# Side-chain replacements in a nanobody designed against a DUF1934 protein

The starting design is a nanobody of 116 residues that sits with its third binding loop, CDR3, against the strands of a DUF1934 domain-containing protein from Paenisporosarcina. All structures described here are computed models, and the binding outcomes are predictions drawn from them, not measurements.

Target sequence: MNTKVKVRLKTTIRQPNEEPEIYELWATGTLIEKDETSYLKYAEVQDDKDVNTTVKMGETEALVLRSGGINMRLPFIKDSEQTGSYDSEYGMLMVTTNTRQMTFEQNEHDGHFVVQYDLDVSGQPVGEYTLEFHYTEGSQ

Starting nanobody sequence: EVQLVESGGGLVQPGRSLTLSCAASGFSSSANIMGWYRQAPGKQRELVAAILVVGTNYADSVKGRFTISRDNAKNSIYLQMNSLRPEDTALYYCAAKPILLTQPYWGQGTQVTVSS

Predicted complex (target, then binder):
Amino acid sequence: MNTKVKVRLKTTIRQPNEEPEIYELWATGTLIEKDETSYLKYAEVQDDKDVNTTVKMGETEALVLRSGGINMRLPFIKDSEQTGSYDSEYGMLMVTTNTRQMTFEQNEHDGHFVVQYDLDVSGQPVGEYTLEFHYTEGSQ
Amino acid sequence: EVQLVESGGGLVQPGRSLTLSCAASGFSSSANIMGWYRQAPGKQRELVAAILVVGTNYADSVKGRFTISRDNAKNSIYLQMNSLRPEDTALYYCAAKPILLTQPYWGQGTQVTVSS
Repeated sequence: MNTKVKVRLKTTIRQPNEEPEIYELWATGTLIEKDETSYLKYAEVQDDKDVNTTVKMGETEALVLRSGGINMRLPFIKDSEQTGSYDSEYGMLMVTTNTRQMTFEQNEHDGHFVVQYDLDVSGQPVGEYTLEFHYTEGSQ
Repeated sequence: EVQLVESGGGLVQPGRSLTLSCAASGFSSSANIMGWYRQAPGKQRELVAAILVVGTNYADSVKGRFTISRDNAKNSIYLQMNSLRPEDTALYYCAAKPILLTQPYWGQGTQVTVSS
């Protein structure tokens, strides 16, 4: 089942002794519900290149995939460390997520998916990330 | 609010050096990929050099001549440009992208002109 949605992604990045950095993205996308699994898909443009994002949402496992102008695989398992990849104009980077919290709540008209994790890049700590996806059925 | 302010551009003779600076505010430089891009008239914007927590990346055309560096205390990055050539003439932009985000922030650019 495919439903058009309005998507807001809020990314919060925290580092010791610094104010949080907050980034927001708005997009239109599609909620896909298949085999008891919910996927959120949307597109964005970065430097005149399309980037397509797919989010597999869940309460214990999740996956963020990006393809196009960048290619990225960011897996999450609650209370676990996972290894992903980020391939961009900067080259390929191995990334590691250590997921602290994950929640997924969905009702008839909207949904809210949150994952909080520590990010390492090539073995170096980068910060604590919180991704908050909010989507609303998008007739308007 | 995220801001990136470049400085240090100018007119120089071939074979000389320049140092570009980019001061950042509204975010921590250590949590971002930061870098220098350049665009000559009629050409596409191209990556010159990038720096992140671990490692650097350079365009082939500048390897061995340009060095990117970072000063976290000043929330700034620098581009040391040595052995400048006429083909390095361009508008040089500072860019920042939080790790794993897709949308970069751009400065307004600083002009570098290499001419006799």

Numbering runs sequentially along each chain, without an antibody scheme. In CDR3, Ile99 and Leu100 share a hydrophobic patch formed by target Met72, Leu74, Tyr86, Leu119 and Val126, while the binder's Thr102 hydrogen-bonds to target Glu44. Binder residues Ile33, Tyr37, Leu47, Ala50, Asn57 and Lys97 gather around Tyr90 in a target loop. CDR1 adds hydrogen bonds to target Gln15, Glu18 and Glu21. Each variant is compared with the baseline, the best design up to that point.

## Asn57Ala and Thr102Leu

Combining Asn57Ala in CDR2 with Thr102Leu in CDR3 leaves predicted affinity about the same, and neither is kept. Ala57 rests against target Tyr90 where asparagine bonded to its backbone. Leu102 gives up the hydrogen bond to target Glu44 but reaches Gln46 and Val51, and the binder's Ser28 loses its hydrogen bonds. Added packing may offset the lost polar contacts.

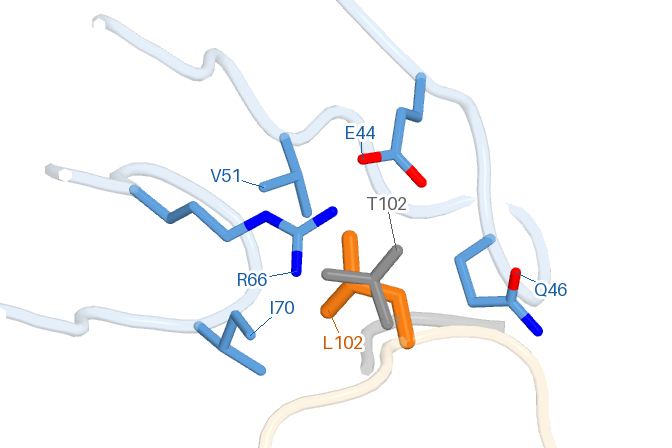
Thr102Leu beside target Glu44, Gln46, Val51, Arg66 and Ile70, with the old side chain gray, the new one orange and target residues blue. Here and below, any dashes link polar atoms that lie close in one sampled model; the text follows the consensus of the predictions, so the two can differ.

## Leu52Ile and Leu101Tyr

The variant with Leu52Ile in CDR2 and Leu101Tyr in CDR3 is predicted to bind about as tightly as the starting design, which remains the baseline. Ile52 meets target Tyr90 and Leu93, whereas leucine only grazed Leu93. Residue 101 moves from target Thr11 and Tyr23 to Met72, Leu74 and Leu131, while the binder's Ile99 and Thr102 lose some contacts. The gains and losses appear to cancel.

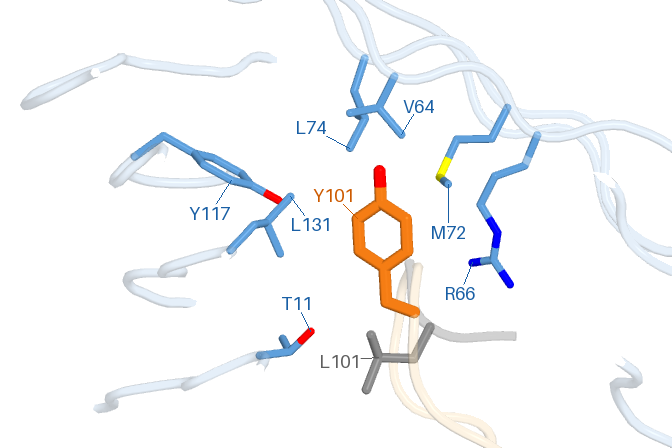
Leu101Tyr among target Thr11, Met72, Leu74 and Leu131.

## Leu101Gln and Pro104Glu

Together, the CDR3 replacements Leu101Gln and Pro104Glu are expected to enhance affinity, and both enter the baseline. Gln101 keeps leucine's packing against target Thr11 and Tyr23. Where proline made little contact, Glu104 forms a salt bridge with target Lys49, although it also approaches the like-charged Asp47. The binder's Lys97 gains a salt bridge to target Glu89. Charge pairing is a plausible source of the gain, but neither replacement is tested alone.

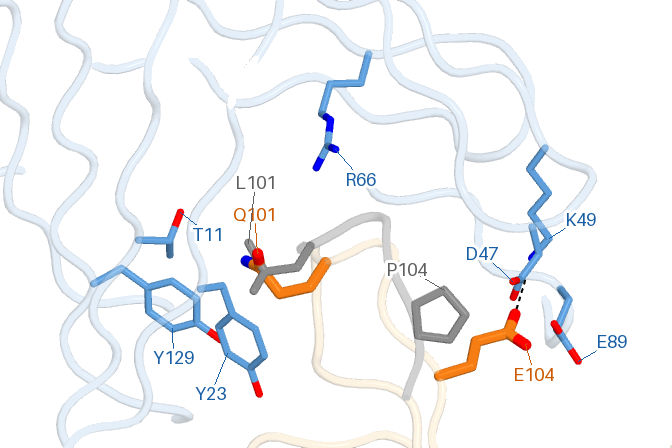
Leu101Gln and Pro104Glu with target Thr11, Tyr23, Asp47 and Lys49.

## Lys97Leu

With Lys97Leu in CDR3, the nanobody is predicted to bind more tightly, and this variant becomes the baseline. The salt bridge to target Glu89 gives way to packing against Tyr86 and Tyr90. Nearby, the binder's Ile33 and Leu52 gain contacts with target Leu93 and Gly91, respectively, although some hydrogen bonds disappear elsewhere. A nonpolar side chain against these aromatic rings seems worth more than an ion pair, whose charges are costly to remove from water.

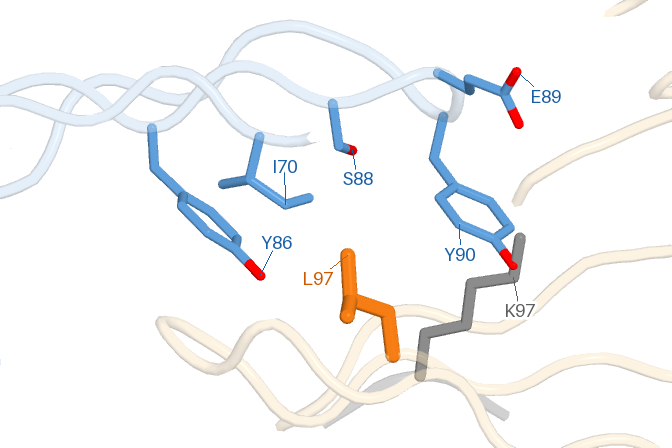
Lys97Leu beside target Tyr86, Glu89 and Tyr90.

## Gln101Phe and Gln103Asp

Introducing Gln101Phe and Gln103Asp into CDR3 is expected to reduce affinity greatly, so the baseline stands. Gln101 lies against target Thr11 and Tyr23 and bonds through its backbone to Tyr86, while the binder's Gln103 hydrogen-bonds to target Gln46. The variant cannot be placed reliably, leaving its contacts unknown. Either the rigid ring or an extra negative charge near an acidic stretch of the target could contribute.

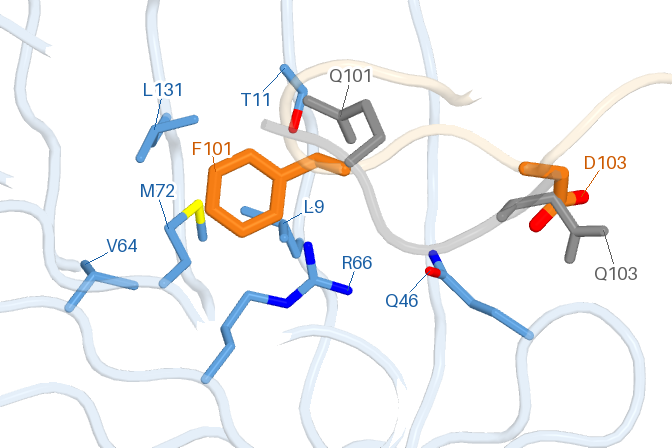
Gln101Phe and Gln103Asp with target Thr11, Gln46, Arg66 and Met72.

## Gln101Met and Glu104Asp

A variant carrying Gln101Met and Glu104Asp is predicted to bind far more weakly and is set aside. In the baseline, Glu104 pairs with target Lys49 and hydrogen-bonds to Tyr90. The shorter aspartate might fail to reach them, and methionine lacks the polar amide of the binder's Gln101. Without a dependable model of the complex, both explanations remain conjecture.

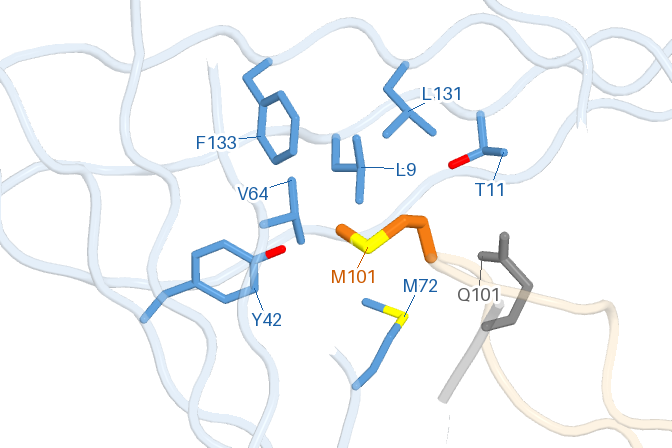
Gln101Met among target Leu9, Thr11, Met72 and Leu131.

## Leu52Val

On its own, Leu52Val in CDR2 is expected to reduce affinity sharply, and leucine is retained. Leucine contacts target Gly91 and Leu93, whereas valine, a carbon shorter, merely brushes Tyr90. The binder's Ile33 also loses target Leu93, and CDR3 contacts shift. Since isoleucine was tolerated in an earlier pair, reach probably matters more here than branching.

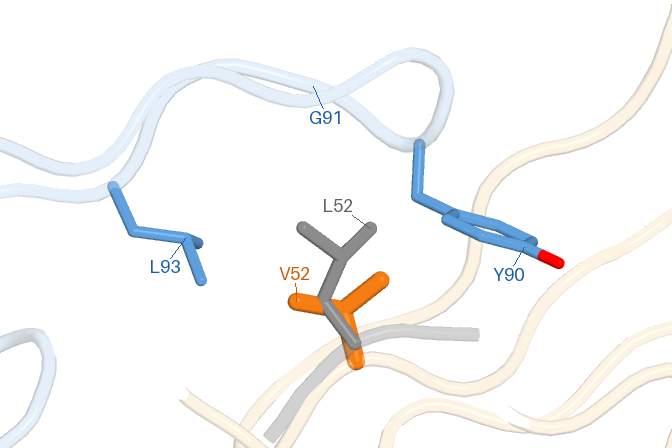
Leu52Val beside target Tyr90, Gly91 and Leu93.

## Leu97Tyr and Leu100Ile

Pairing Leu97Tyr with Leu100Ile in CDR3 gives much weaker predicted binding, and both are discarded. Tyr97 keeps target Tyr90 but loses Tyr86. Ile100 stays in the hydrophobic patch and reaches target Tyr129, yet loses Tyr117 along with its packing and backbone hydrogen bond to Tyr86. The shared retreat from Tyr86 suggests that side-chain shape matters as well as hydrophobicity.

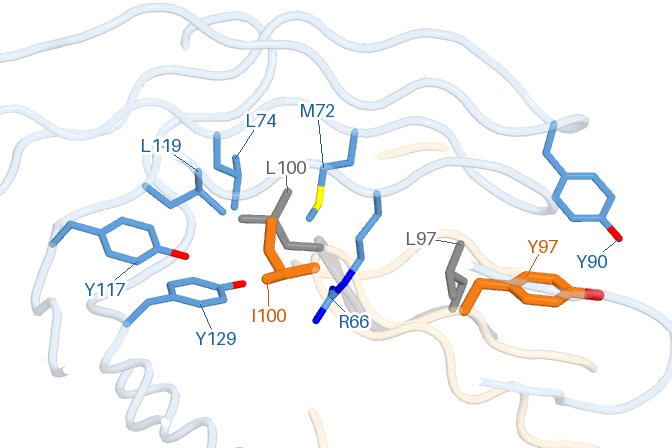
Leu97Tyr and Leu100Ile with target Met72, Leu74, Tyr90 and Leu119.

## Gln101Gly

The single replacement Gln101Gly is expected to cause a large drop in affinity and is not adopted. Packing against target Thr11 and Tyr23 vanishes with the side chain, and the backbone bonds to Arg66 instead of Tyr86. The binder's neighbouring Leu100 also separates from target Tyr86 and Leu119. A side chain at 101 may therefore help hold the loop in shape, which flexible glycine would do poorly.

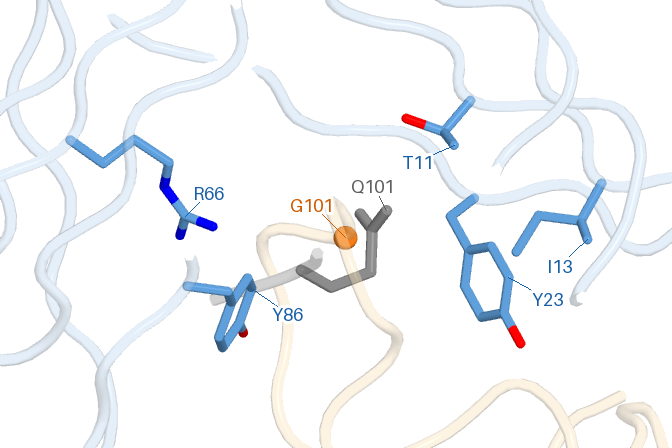
Gln101Gly with target Thr11, Tyr23, Arg66 and Tyr86.

## Ile33Phe and Ala50Val

With Ile33Phe in CDR1 and Ala50Val in CDR2, the design is predicted to bind much more weakly, leaving the baseline unchanged. Both larger residues keep their target partners: Tyr86, Tyr90 and Leu93 for position 33, and Tyr90 for position 50. However, the binder's Leu52 loses target Gly91 and Leu93, and its Phe27 loses target Glu21. The added bulk may crowd the target loop away from Leu52.

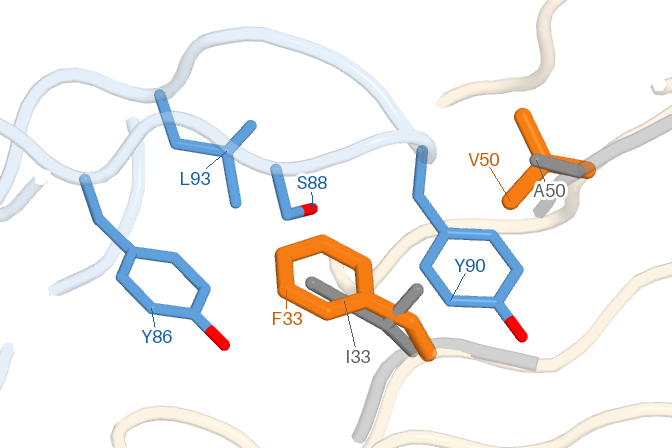
Ile33Phe and Ala50Val around target Tyr86, Tyr90 and Leu93.

## Ile99Leu and Gln103Arg

The CDR3 pair Ile99Leu and Gln103Arg is expected to enhance affinity and is carried forward. Leu99 retains target Tyr86 and Leu119 and exchanges Tyr129 for Val126, while the binder's Leu100 picks up that tyrosine. Arg103 still lies against target Gln46, without glutamine's hydrogen bond. Fuller coverage of the hydrophobic patch could explain the gain, as could a positive charge near acidic target residues; the two cannot be separated.

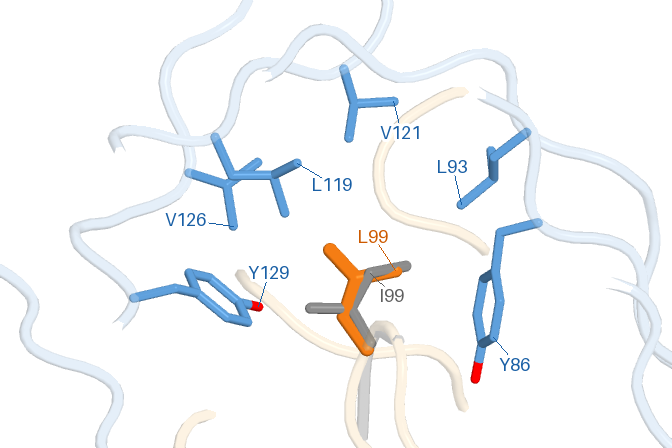
Ile99Leu among target Tyr86, Leu119, Val126 and Tyr129.

## Ile33Tyr and Thr102Phe

For Ile33Tyr in CDR1 with Thr102Phe in CDR3, the prediction is far weaker binding, and neither is kept. Baseline Ile33 touches target Tyr86, Tyr90 and Leu93, while Thr102 bonds to target Glu44 amid Val51, Arg66 and Ile70. No trustworthy arrangement emerges for the variant. Aromatic rings may be too large for one or both sites, consistent with the earlier pair containing Ile33Phe.

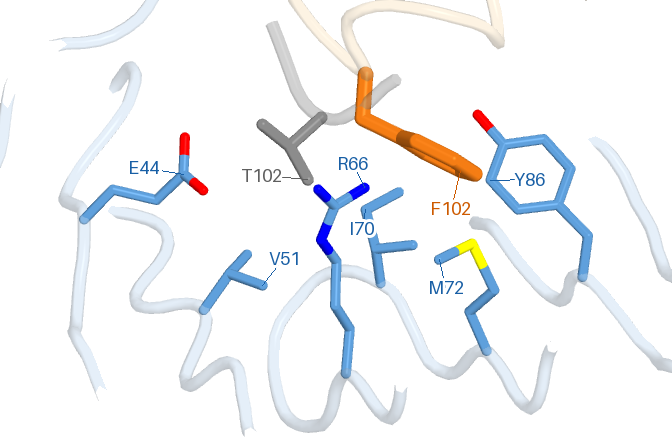
Thr102Phe, overlaid on the baseline pose, with target Glu44, Val51, Arg66 and Ile70.

## Val53Ile and Glu104Thr

Val53Ile in CDR2 and Glu104Thr in CDR3 are together expected to reduce affinity, so both are dropped. Residue 53 touches target Val121 either way. Thr104 hydrogen-bonds to target Asp47 and removes the repulsion from Asp47 and Glu89, but forfeits the Lys49 salt bridge and the Tyr90 contacts. Glutamate's attractions seem to outweigh its unfavorable neighbours, though an effect of Ile53 cannot be excluded.

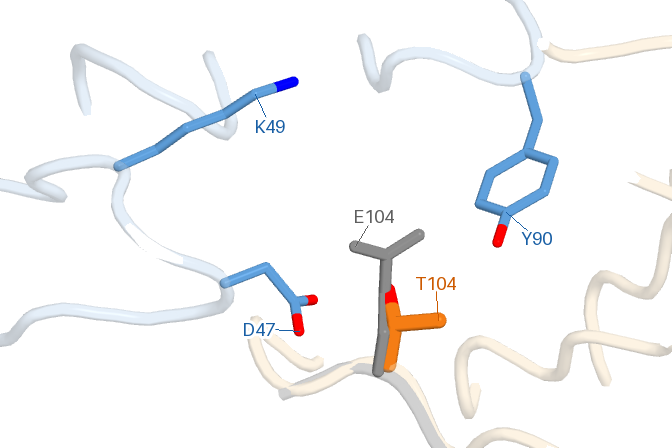
Glu104Thr beside target Asp47, Lys49 and Tyr90.

## Asn57Asp

The CDR2 variant Asn57Asp is predicted to bind more weakly, and asparagine stays. Its hydrogen bond to the backbone of target Tyr90 disappears, as does the contact between the binder's Leu52 and that tyrosine. Aspartate lacks the amide's hydrogen-bond donor, but so does alanine, which was tolerated in an earlier pair. The penalty may thus owe more to placing negative charge by the loop bearing target Glu89.

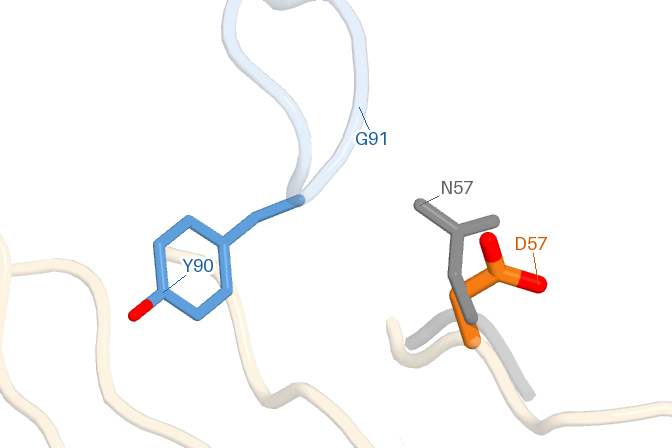
Asn57Asp beside target Tyr90 and Gly91.

## Leu100Lys

Leu100Lys in CDR3 is expected to reduce affinity severely and is rejected. Leucine nestles among target Met72, Leu74, Tyr86, Leu119 and Tyr129, with backbone hydrogen bonds to Arg66 and Tyr86. The lysine variant has no reliable placement, probably because burying a charge in this nonpolar pocket is costly.

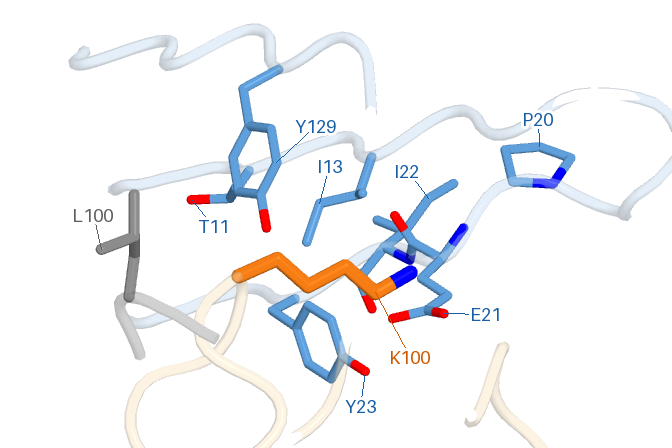
Leu100Lys, overlaid on the baseline pose, with target Thr11, Ile13, Glu21, Tyr23 and Tyr129.

## Ala31Pro and Gln101Gly

When Ala31Pro in CDR1 accompanies Gln101Gly in CDR3, the nanobody is predicted to bind far more weakly, and the baseline holds. Ala31 only skims target Gln15 and Val126, whereas the binder's Gln101 rests on target Thr11 and Tyr23. The variant's geometry is uncertain. Glycine alone was already strongly unfavorable, so little can be inferred about proline.

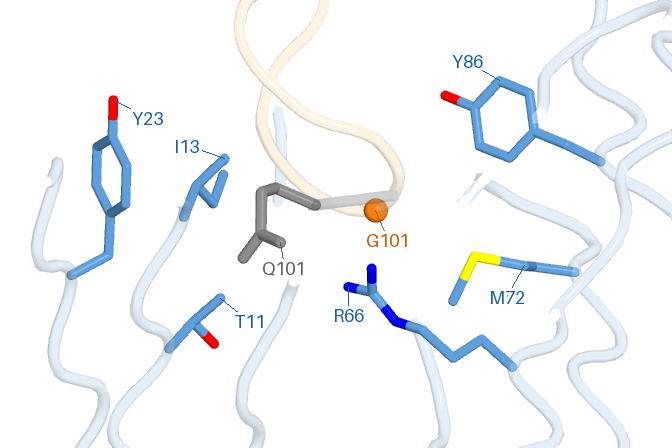
Gln101Gly among target Thr11, Tyr23, Met72 and Tyr86.

## Phe27Ile and Leu100Arg

Combining Phe27Ile in CDR1 with Leu100Arg in CDR3 is expected to reduce affinity greatly, and neither is retained. Baseline Phe27 leans on target Glu21 and the binder's Leu100 fills the hydrophobic pocket, but the new contacts cannot be assigned with confidence. As with lysine, a charge at position 100 is the likely difficulty; the contribution of Phe27Ile is unknown.

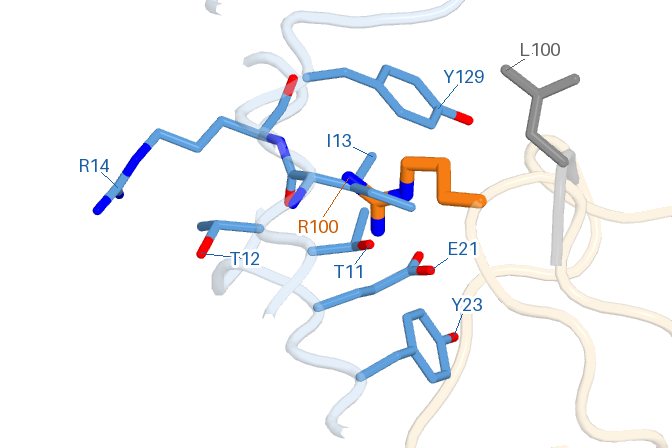
Leu100Arg, overlaid on the baseline pose, with target Thr11, Ile13, Glu21 and Tyr23.

## Val53Ala and Leu99Tyr

The variant with Val53Ala in CDR2 and Leu99Tyr in CDR3 is predicted to bind much more weakly and is not kept. Local contacts do not explain this: Ala53 keeps target Val121 and adds Gln124, while Tyr99 loses target Leu119 but gains Leu93, Val121 and a backbone hydrogen bond to Tyr129. Elsewhere, the binder's Ile33 loses target Tyr86 and Leu93, and its Leu52 loses target Tyr90. The larger ring may make its contacts at these neighbours' expense.

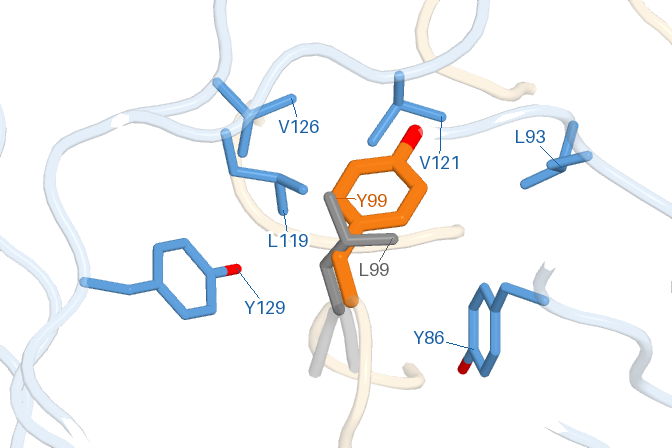
Leu99Tyr among target Tyr86, Leu93, Leu119, Val121 and Val126.

## Lys97Leu, Ile99Leu, Leu101Gln, Gln103Arg and Pro104Glu together

The best design overall carries these five CDR3 replacements. It is predicted to bind far more tightly than the starting design, and its interface is modelled with confidence.

Final nanobody sequence: EVQLVESGGGLVQPGRSLTLSCAASGFSSSANIMGWYRQAPGKQRELVAAILVVGTNYADSVKGRFTISRDNAKNSIYLQMNSLRPEDTALYYCAALPLLQTREYWGQGTQVTVSS

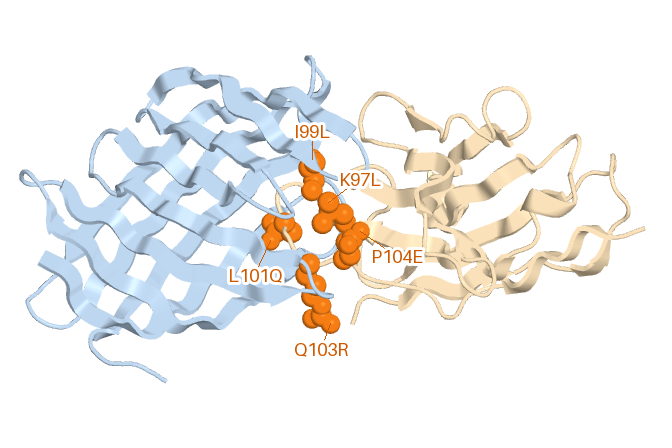
The final complex, with the target pale blue, the binder pale orange and side chains that differ from the start as orange spheres.

The predictions favor an aliphatic CDR3 core, with leucines at 97, 99 and 100 all touching target Tyr86 and Leu100 reaching into the pocket lined by Met72, Leu74, Leu119 and Tyr129. Polar binder residues follow: Gln101 against target Thr11 and Tyr23, Thr102 bonded to target Glu44, Arg103 against target Gln46, and Glu104 paired with target Lys49. Around the target's Tyr90 loop, they favor closely fitted nonpolar side chains at binder positions 33, 50 and 52, with a neutral residue at 57.

The clearest things to avoid, each shown by a single replacement, are positive charge at binder position 100, glycine at 101, a shortened side chain at 52 and negative charge at 57. New aromatic rings at 33, 97, 99 or 102 and shorter substitutes for Glu104 also appear unfavorable, although that evidence comes only from paired replacements.